The target is the DIX domain of human Dixin.

Target sequence: CTKVLYFTDRSLTPFMVNIPKRLEEVTLKDFKAAIDREGNHRYHFKALDPEFGTVKEEIFHDDDAIPGWEGKIVAWVEEDH

Starting antibody Fv, numbered sequentially along each of VH and VL: VH: EVQLVQSGAEVKKPGSSVKVSCKASGGSISLHFISWVRQAPGQGLEWMGGIIQIIGEINYAQKFQGRVTITADESTSTAYMELSSLRSEDTAVYYCARAEDTESGYFIWGQGTLVTVSS VL: NFMLTQPHSVSESPGKTVTISCTRSSGSIGRYNVYWYQQRPGSAPTTVIYRDDERASGVPDRFSGSIDSSSNSASLTISGLKTEDEADYYCQSFDSSSFIGVFGGGTKLTVL

Computed backbone of the complex, before any changes:
């Protein structure tokens, strides 16, 4: 299982869910299904970039792999207006 | 109910460091945003920095960047704030505050720790 | 980097209504949560309002919070003012994506 910690708009306390896949196998589609939130959102994920260090990477496509951070998925889920 | 219990008052000389502890009684530290705030005598509240340990987020106010170090120890449910190169202007009450869960959503505050910097 | 500006002091009679403003210098006040704290002399602060307009547990409903996007400000309103409301009041804003917080300068409320 991959542990997921995510923040919604304006929340300082994360929600926690598990995805029954290895981190390297988790896609944005899997993430969306796990958080099960209605409406359109933008998704940013904490990642370690070899050149720039810790970054927040936006992922757009359902089939895209999600970057991990220290064995977890750390995300920000923003309503897309 | 969770309470935040801070370490006792300290008297320090200029140029030294102080490390204040903040223990969550009956609760956890690592999943919550922990904020450090100070208040000099007769002055307002001043945000110093904060930590969410489980996601590796540690952030400092610009004014304290380079002098403050904030850490947390999940095993003891204790957060720490260390301020170095102390000056008389650093005389203040130092507070920790922990954000509650998403349902109650508000900060609970420690009792404060007086740090006096004098020669 | 931004500042939150509050009036230094306000005063009003018991039973009346007072509003304390908190104006953000840059960036939208409505993008981030606003918190309001009450601090009585000699005591640690306590939360009265979180997430702009939500009352903390045990806070009377005569305390309310609001956001005004046009003036880029938040407000704490206390109706039915009581002498026990005499305290210092601070606003604070956090950015939930960066977790940076900033306090207003504080407002001394006197109930005459």
């Amino acid at each position: 299982c991959t542990k997921v910690l995510y923040f919604t708009d304006r929340s300082l306390t994360p929600f926690m869910v598990n995805i029954p896949k290895r981190l390297e196998e988790v896609t944005l589609k899997d993430f969306k299904a796990a958080i099960d939130r209605e409406g359109n959102h933008r998704y940013h994920f904490k990642a370690l970039d070899p050149e720039f260090g810790t970054v927040k990477e936006e992922i757009f496509h359902d089939d895209d792999a999600i970057p991990g951070w220290e064995g977890k998925i750390v995300a920000w889920v923003e309503e897309d207006h | 109910e969770v309470q935040l219990v801070q370490s006792g008052a300290e008297v320090k000389k200029p140029g030294s460091s102080v490390k204040v502890s903040c223990k969550a009684s009956g609760g956890s530290i690592s999943l919550h945003f922990i904020s450090w705030v100070r208040q000099a005598p007769g002055q307002g509240l001043e945000w110093m920095g904060g930590i969410i340990q489980i996601i590796g987020e540690i952030n400092y106010a610009q004014k304290f960047q380079g002098r403050v170090t904030i850490t947390a120890d999940e095993s003891t449910s204790t957060a720490y704030m260390e301020l170095s190169s102390l000056r008389s202007e650093d005389t203040a009450v130092y507070y920790c505050a922990r954000a509650e869960d998403t349902e109650s959503g508000y900060f609970i505050w420690g009792q404060g720790t007086l740090v006096t910097v004098s020669s | 980097n931004f500042m939150l500006t509050q009036p230094h002091s306000v005063s009003e009679s018991p039973g009346k209504t007072v509003t304390i403003s908190c104006t953000r210098s840059s960036g939208s006040i409505g993008r981030y949560n606003v918190y309001w704290y009450q601090q009585r002399p000699g005591s640690a602060p306590t939360t009265v309002i979180y997430r702009d307009d939500e009352r903390a547990s045990g806070v009377p409903d005569r305390f309310s919070g609001s956001i005004d996007s046009s003036s880029n400000s938040a407000s704490l309103t206390i109706s039915g003012l009581k002498t026990e409301d005499e305290a210092d009041y601070y606003c604070q804003s956090f950015d939930s994506s960066s977790f940076i917080g900033v306090f207003g300068g504080g407002t001394k409320l006197t109930v005459l």

Every structure and binding outcome here comes from prediction rather than measurement.

## Trial 1: VL 32, 97 and 99

The first variant was VL Y32->D + S97->M + F99->Y. VL Y32 had grazed target R10, VL S97 had a backbone hydrogen bond to target K56, and VL F99 lay against target F7, L12 and W76.

With these mutations, binding was expected to stay about level with the starting design, which remained the reference. VL Y99 kept target L12 and hydrogen-bonded to W76, while VL M97 lost the K56 bond. Gains and losses may have cancelled.

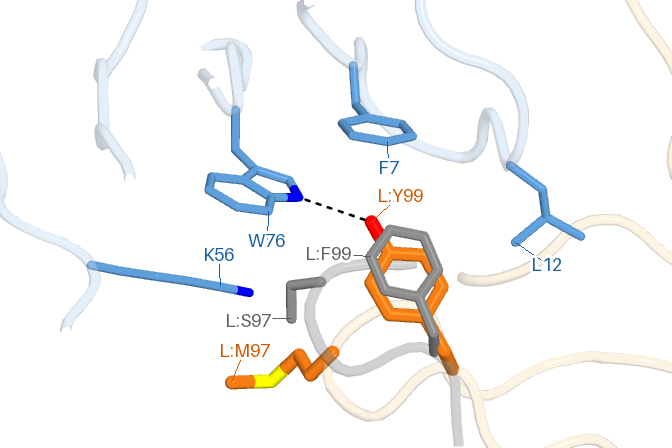
VL F99->Y + S97->M, with old side chains gray, new ones orange, and target F7, L12, K56 and W76 blue. Dashes in these pictures mark polar contacts in a single prediction; the description keeps to bonds found in a majority of the models.

## Trial 2: VH 54, VL 33 and 96

Next came VH I54->W + VL N33->E + VL S96->H. VH I54 had touched target L5, VL N33 hydrogen-bonded to target R10, and VL S96 made only glancing contacts.

The combination was predicted to hurt binding. The tryptophan added target K3 and K72, but backbone hydrogen bonds from VH G56 and VL S97 to target K46 and K56 disappeared, possibly outweighing that gain.

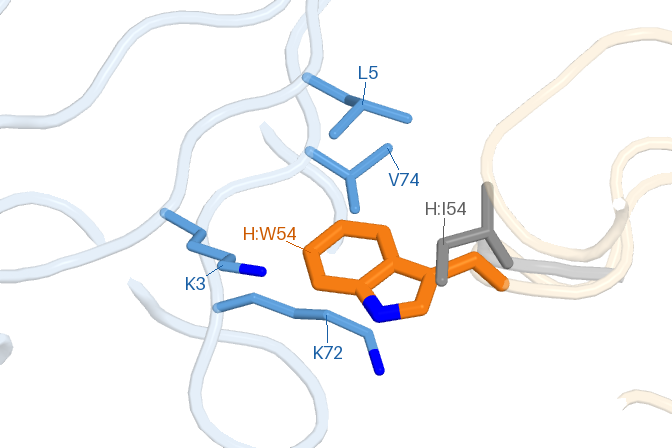
VH I54->W beside target K3, L5, K72 and V74.

## Trial 3: VH 52 and 102, VL 33

VH I52->V + VH T102->P + VL N33->S replaced residues that contacted target F7, F15 and R10, respectively.

Against the target, this form was predicted to perform better, and it became the reference. The valine met target P14, the proline covered T13 and F15, and the serine kept a bond to the R10 backbone. Proline may have steadied CDR-H3, though no mutation was tested alone.

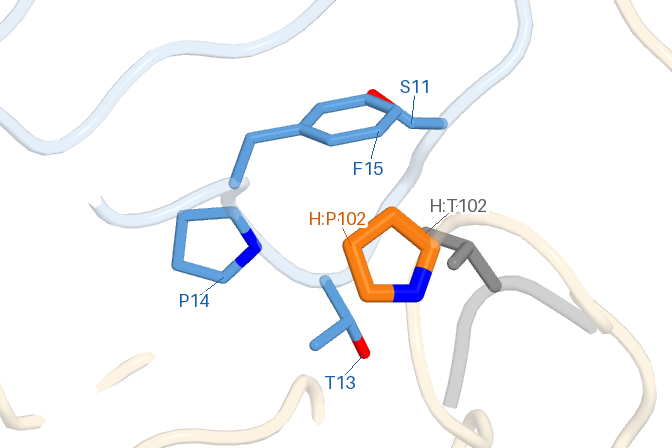
VH T102->P beside target S11, T13, P14 and F15.

## Trial 4: VH 56 and 107

In VH G56->D + F107->Q, the old glycine had skimmed target K46 and W69, and the phenylalanine had rested on L12.

Binding was computed to be slightly tighter, so both mutations carried forward. VH D56 made a backbone hydrogen bond to target K46 and leaned on W69, perhaps offsetting the glutamine's fainter contact with L12.

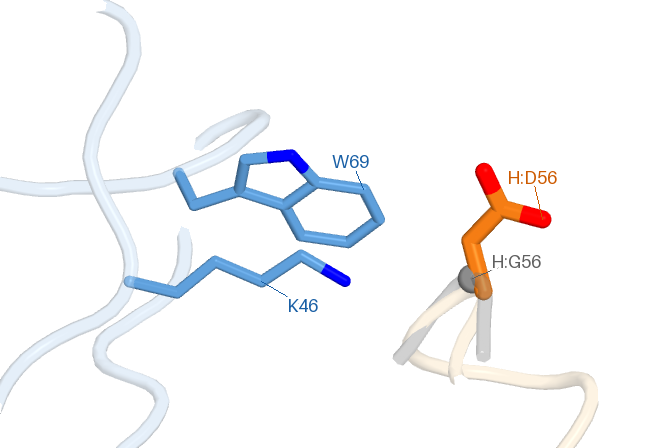
VH G56->D beside target K46 and W69.

## Trial 5: VH 31, VL 97 and 98

This trial combined VH L31->N + VL S97->F + VL S98->L. VH L31 had brushed target T13, P14 and M16, VL S97 bonded to target K56, and VL S98 had no lasting partner.

Binding was expected to stay roughly level, leaving the reference unchanged. VL F97 nestled against target H44, K56 and W76, but losses elsewhere, including VL G30's bond to target R10, may have balanced that.

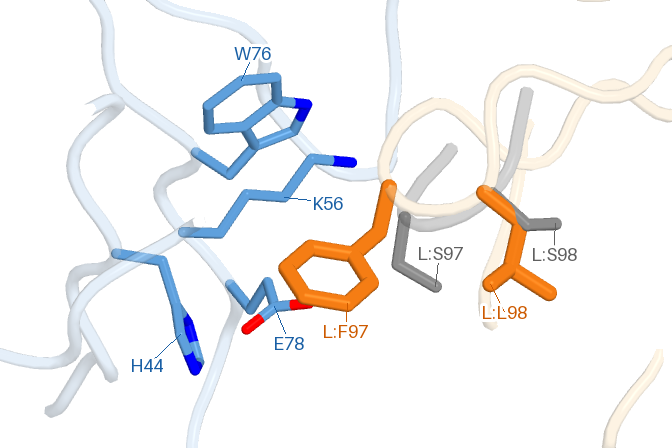
VL S97->F + S98->L beside target H44, K56, W76 and E78.

## Trial 6: VH 54, VL 96 and 97

The mutations were VH I54->V + VL S96->T + VL S97->F. The isoleucine had grazed target L5, W69 and K72, while the serines bonded to the target's T8 backbone and K56, respectively.

They made little predicted difference and were not kept. VL T96 bonded to the backbone of target T8 and D9, and VL F97 packed as before. However, VH D56 sat near target E70, where like charges may have repelled.

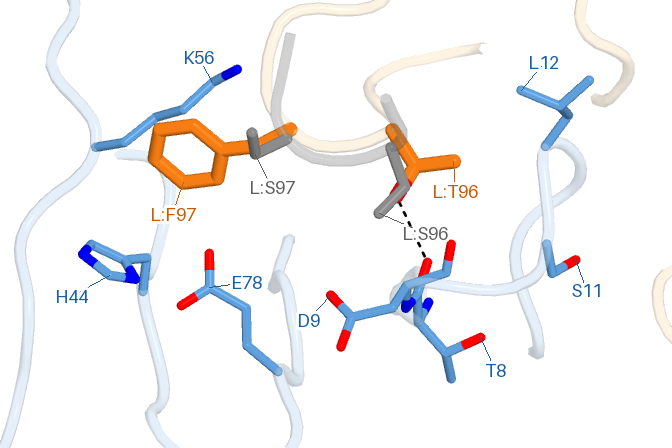
VL S96->T + S97->F beside target T8, D9, S11, L12, H44, K56 and E78.

## Trial 7: VH 33, VL 97 and 98

Next was VH F33->L + VL S97->F + VL S98->L. VH F33 had touched target L12 and bonded to T13. Of the serines, only VL S97 had a steady partner, target K56.

This form outperformed the reference in prediction and replaced it. VH L33 kept the old contacts, VL F97 covered target H44, K56 and W76, and VL R31 gained a salt bridge to target E78. Trial 5 shared both VL mutations, so the difference lay in changing VH 33 instead of VH 31, for reasons the contacts leave unclear.

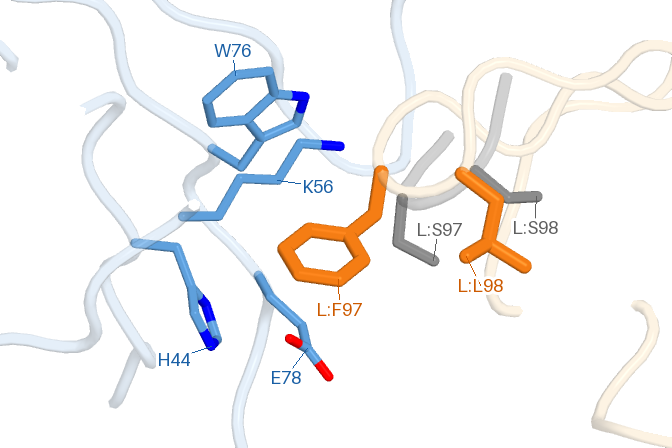
VL S97->F + S98->L with target H44, K56, W76 and E78.

## Trial 8: VH 57, 99 and 105

Before VH E57->I + A99->I + G105->L, the glutamate formed a salt bridge with target K46, the alanine contacted L12 and T13, and the glycine skimmed L12.

Predicted binding was far looser. All the new side chains found packing partners, but the salt bridge and several backbone hydrogen bonds to target T13 vanished. Greasy bulk was apparently a poor substitute.

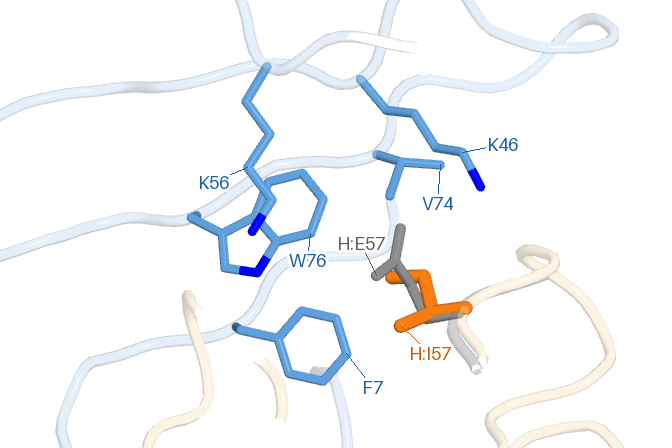
VH E57->I beside target F7, K46, K56, V74 and W76.

## Trial 9: VL 30 and 96

VL G30->Y + S96->G replaced a glycine bonded to target R10 and a serine that touched F7 and hydrogen-bonded to T8 and W76.

With this pair, binding was expected to fall sharply. The tyrosine preserved the bond to target R10, but VL G96 made no stable contact. Losing the serine hydroxyl may have unmoored CDR-L3.

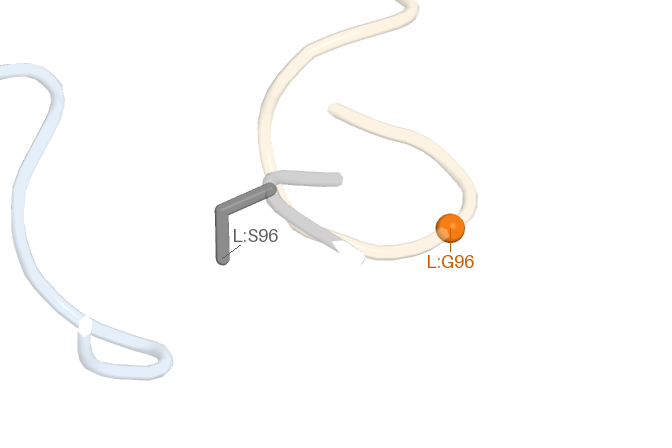
VL S96->G, with the old binder laid onto the new pose.

## Trial 10: VH 100 and 105, VL 35

Here the variant was VH E100->L + VH G105->I + VL Y35->R. The glutamate's backbone had bonded to target T13, while the tyrosine pressed on L12 and the glycine grazed it.

These mutations were predicted to weaken binding. The isoleucine and arginine both met target L12, but VH L100 lost steady contact. Putting a charge beside the target's leucine may have been costly.

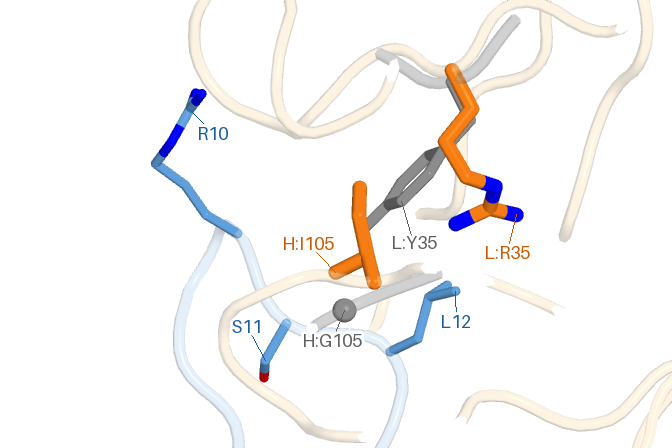
VH G105->I + VL Y35->R beside target R10, S11 and L12.

## Trial 11: VH 57 and VL 35

VH E57->W + VL Y35->A changed the glutamate contacting target K46 and W76 and the tyrosine against L12.

This form fared far worse in prediction. No reliable bound arrangement emerged, so blaming the removed charge or ring would be only a guess.

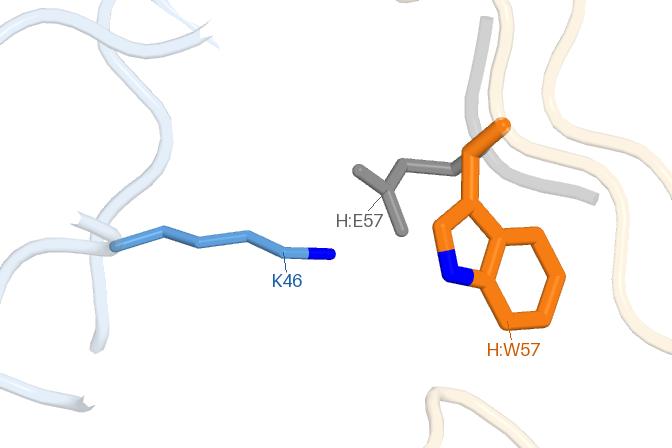
VH E57->W near target K46, with the old binder laid onto the new pose.

## Trial 12: VH 102 and 107

In VH P102->Q + Q107->R, the original proline had spanned target T13, P14 and F15, and the original glutamine had touched L12.

Modelled binding was nearly indistinguishable from the reference, which stayed. VH Q102 bonded to the backbone of target L12 and P14 and retained F15. That may have compensated as VH R107 disengaged and VH A99 and E100 lost their bonds to target T13.

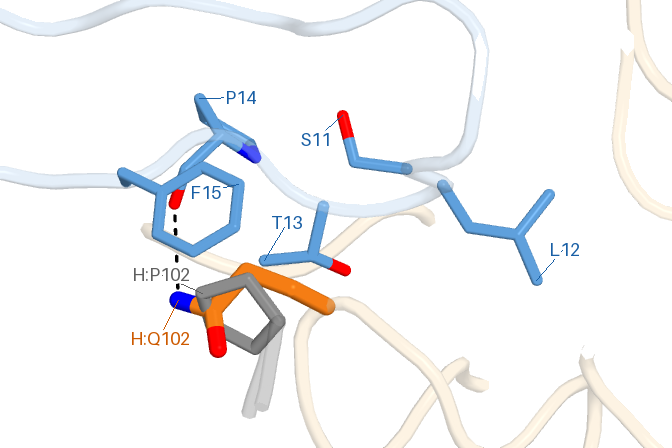
VH P102->Q beside target S11, L12, T13, P14 and F15.

## Trial 13: VH 102 and VL 97

VH P102->S + VL F97->S replaced the proline on target T13 through F15 and the ring on H44, K56 and W76.

Binding was expected to drop steeply. VH S102 still touched target T13 and F15, but VL S97 only brushed target K56. The lost aromatic packing is a plausible cause, though it was not isolated.

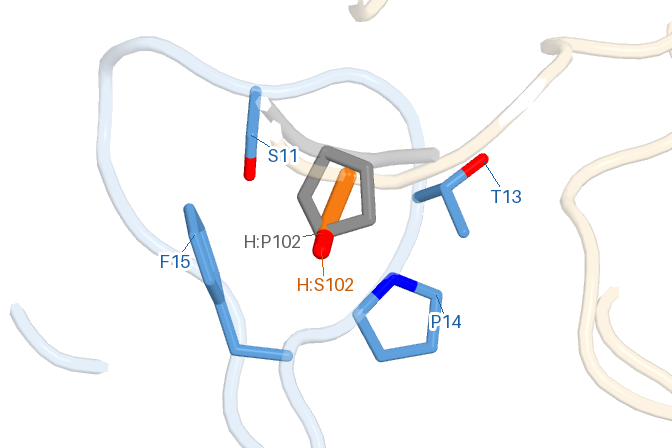
VH P102->S beside target S11, T13, P14 and F15.

## Trial 14: VH 32 and 102, VL 94

Before VH H32->N + VH P102->L + VL F94->M, the histidine grazed target T13, the proline covered T13 through F15, and the phenylalanine met L12.

The set was predicted to hurt binding. The replacements kept most local contacts, but VH L102 and V52 both lost target P14, and VL R31 approached the like-charged target R42, suggesting a shifted fit.

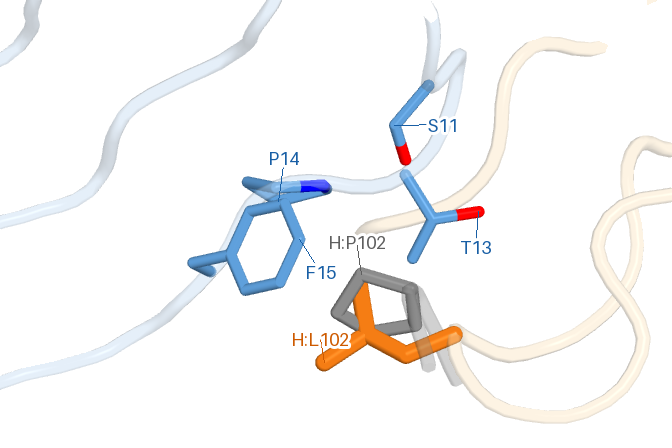
VH P102->L beside target S11, T13, P14 and F15.

## Trial 15: VH 31, 99 and 102

VH L31->V + A99->W + P102->Y altered a loosely engaged leucine, the alanine on target L12 and T13, and the proline on T13 through F15.

Against the target, this form was predicted to do far worse. Both aromatics found contacts, yet VH positions 33 and 99 lost their backbone bonds to target T13. The rings may have crowded that target loop.

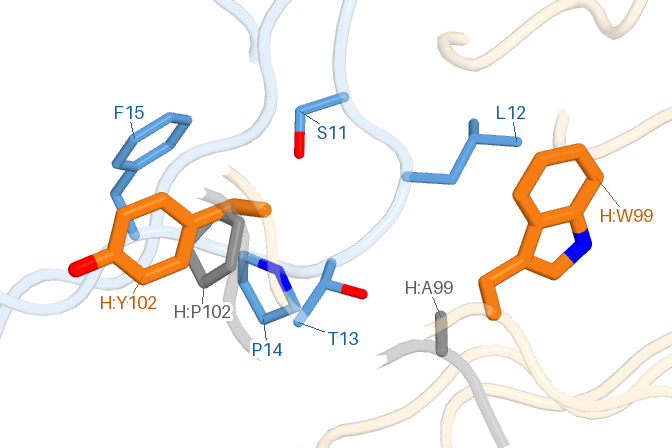
VH P102->Y + A99->W beside target S11, L12, T13, P14 and F15.

## Trial 16: VH 99 and 102, VL 96

VH A99->M + VH P102->F + VL S96->L changed the same alanine and proline along target L12 through F15, plus the serine contacting target F7, T8 and W76.

Computed binding was much looser. VH F102 reached target R10 and S11, but VH M99 lost the bond to target T13, and VL L96 the bond to target T8. Again, bulk seemed to displace hydrogen bonds.

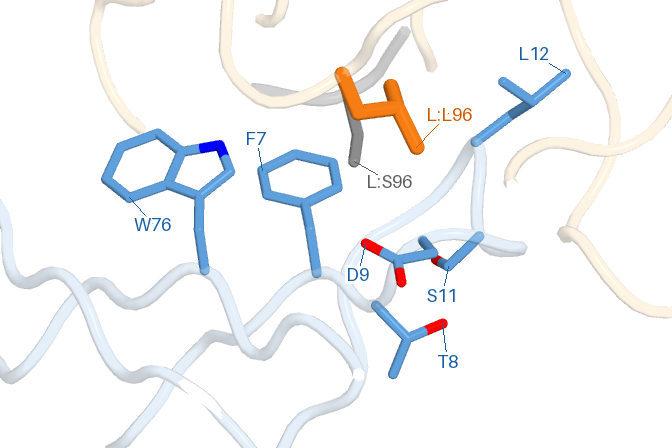
VL S96->L beside target F7, T8, D9, S11, L12 and W76.

## What this target wants

The best design came from trial 7 and was predicted to bind far better than the start. It carried VH F33->L + I52->V + G56->D + T102->P + F107->Q and VL N33->S + S97->F + S98->L.

Final sequence: VH: EVQLVQSGAEVKKPGSSVKVSCKASGGSISLHLISWVRQAPGQGLEWMGGIVQIIDEINYAQKFQGRVTITADESTSTAYMELSSLRSEDTAVYYCARAEDPESGYQIWGQGTLVTVSS VL: NFMLTQPHSVSESPGKTVTISCTRSSGSIGRYSVYWYQQRPGSAPTTVIYRDDERASGVPDRFSGSIDSSSNSASLTISGLKTEDEADYYCQSFDSFLFIGVFGGGTKLTVL

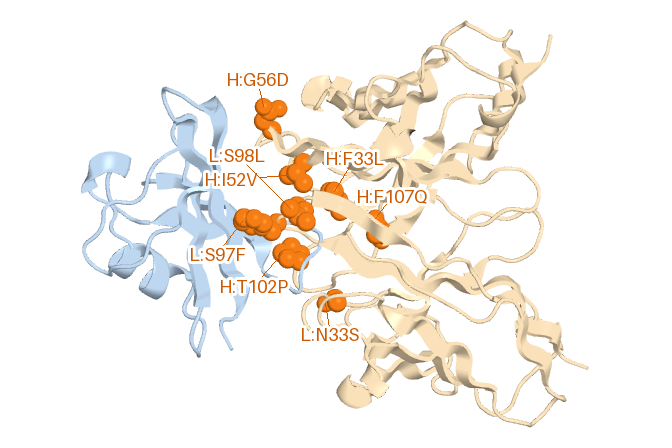
The final complex, with the target pale blue, the binder pale orange and side chains that differ from the start as orange spheres.

Because mutations always came in groups, preferences at single positions are inferences. The predictions favor a close fit around the target's D9 to P14 loop. VH L33, VL Y35 and VL F94 surrounded target L12 with hydrophobic surface, VH backbone groups bonded to target T13, and VL D52 and R31 supplied opposite charges for target R10 and D9. A small alanine suited VH 99, while proline suited VH 102, with glutamine apparently tolerated.

On the target's strands, the predictions favor hydrophobic VH I55 against target L5, F7 and V74, acidic VH E57 facing target K46, and aromatic VL F97 over target H44, K56 and W76. At VL 96 they favor a small hydroxyl side chain that can reach the target's T8 backbone.

They disfavor bulk at VH 99, large hydrophobic residues at VH 102, and giving up the VH 57 charge, the VL 35 ring or the VL 96 hydroxyl.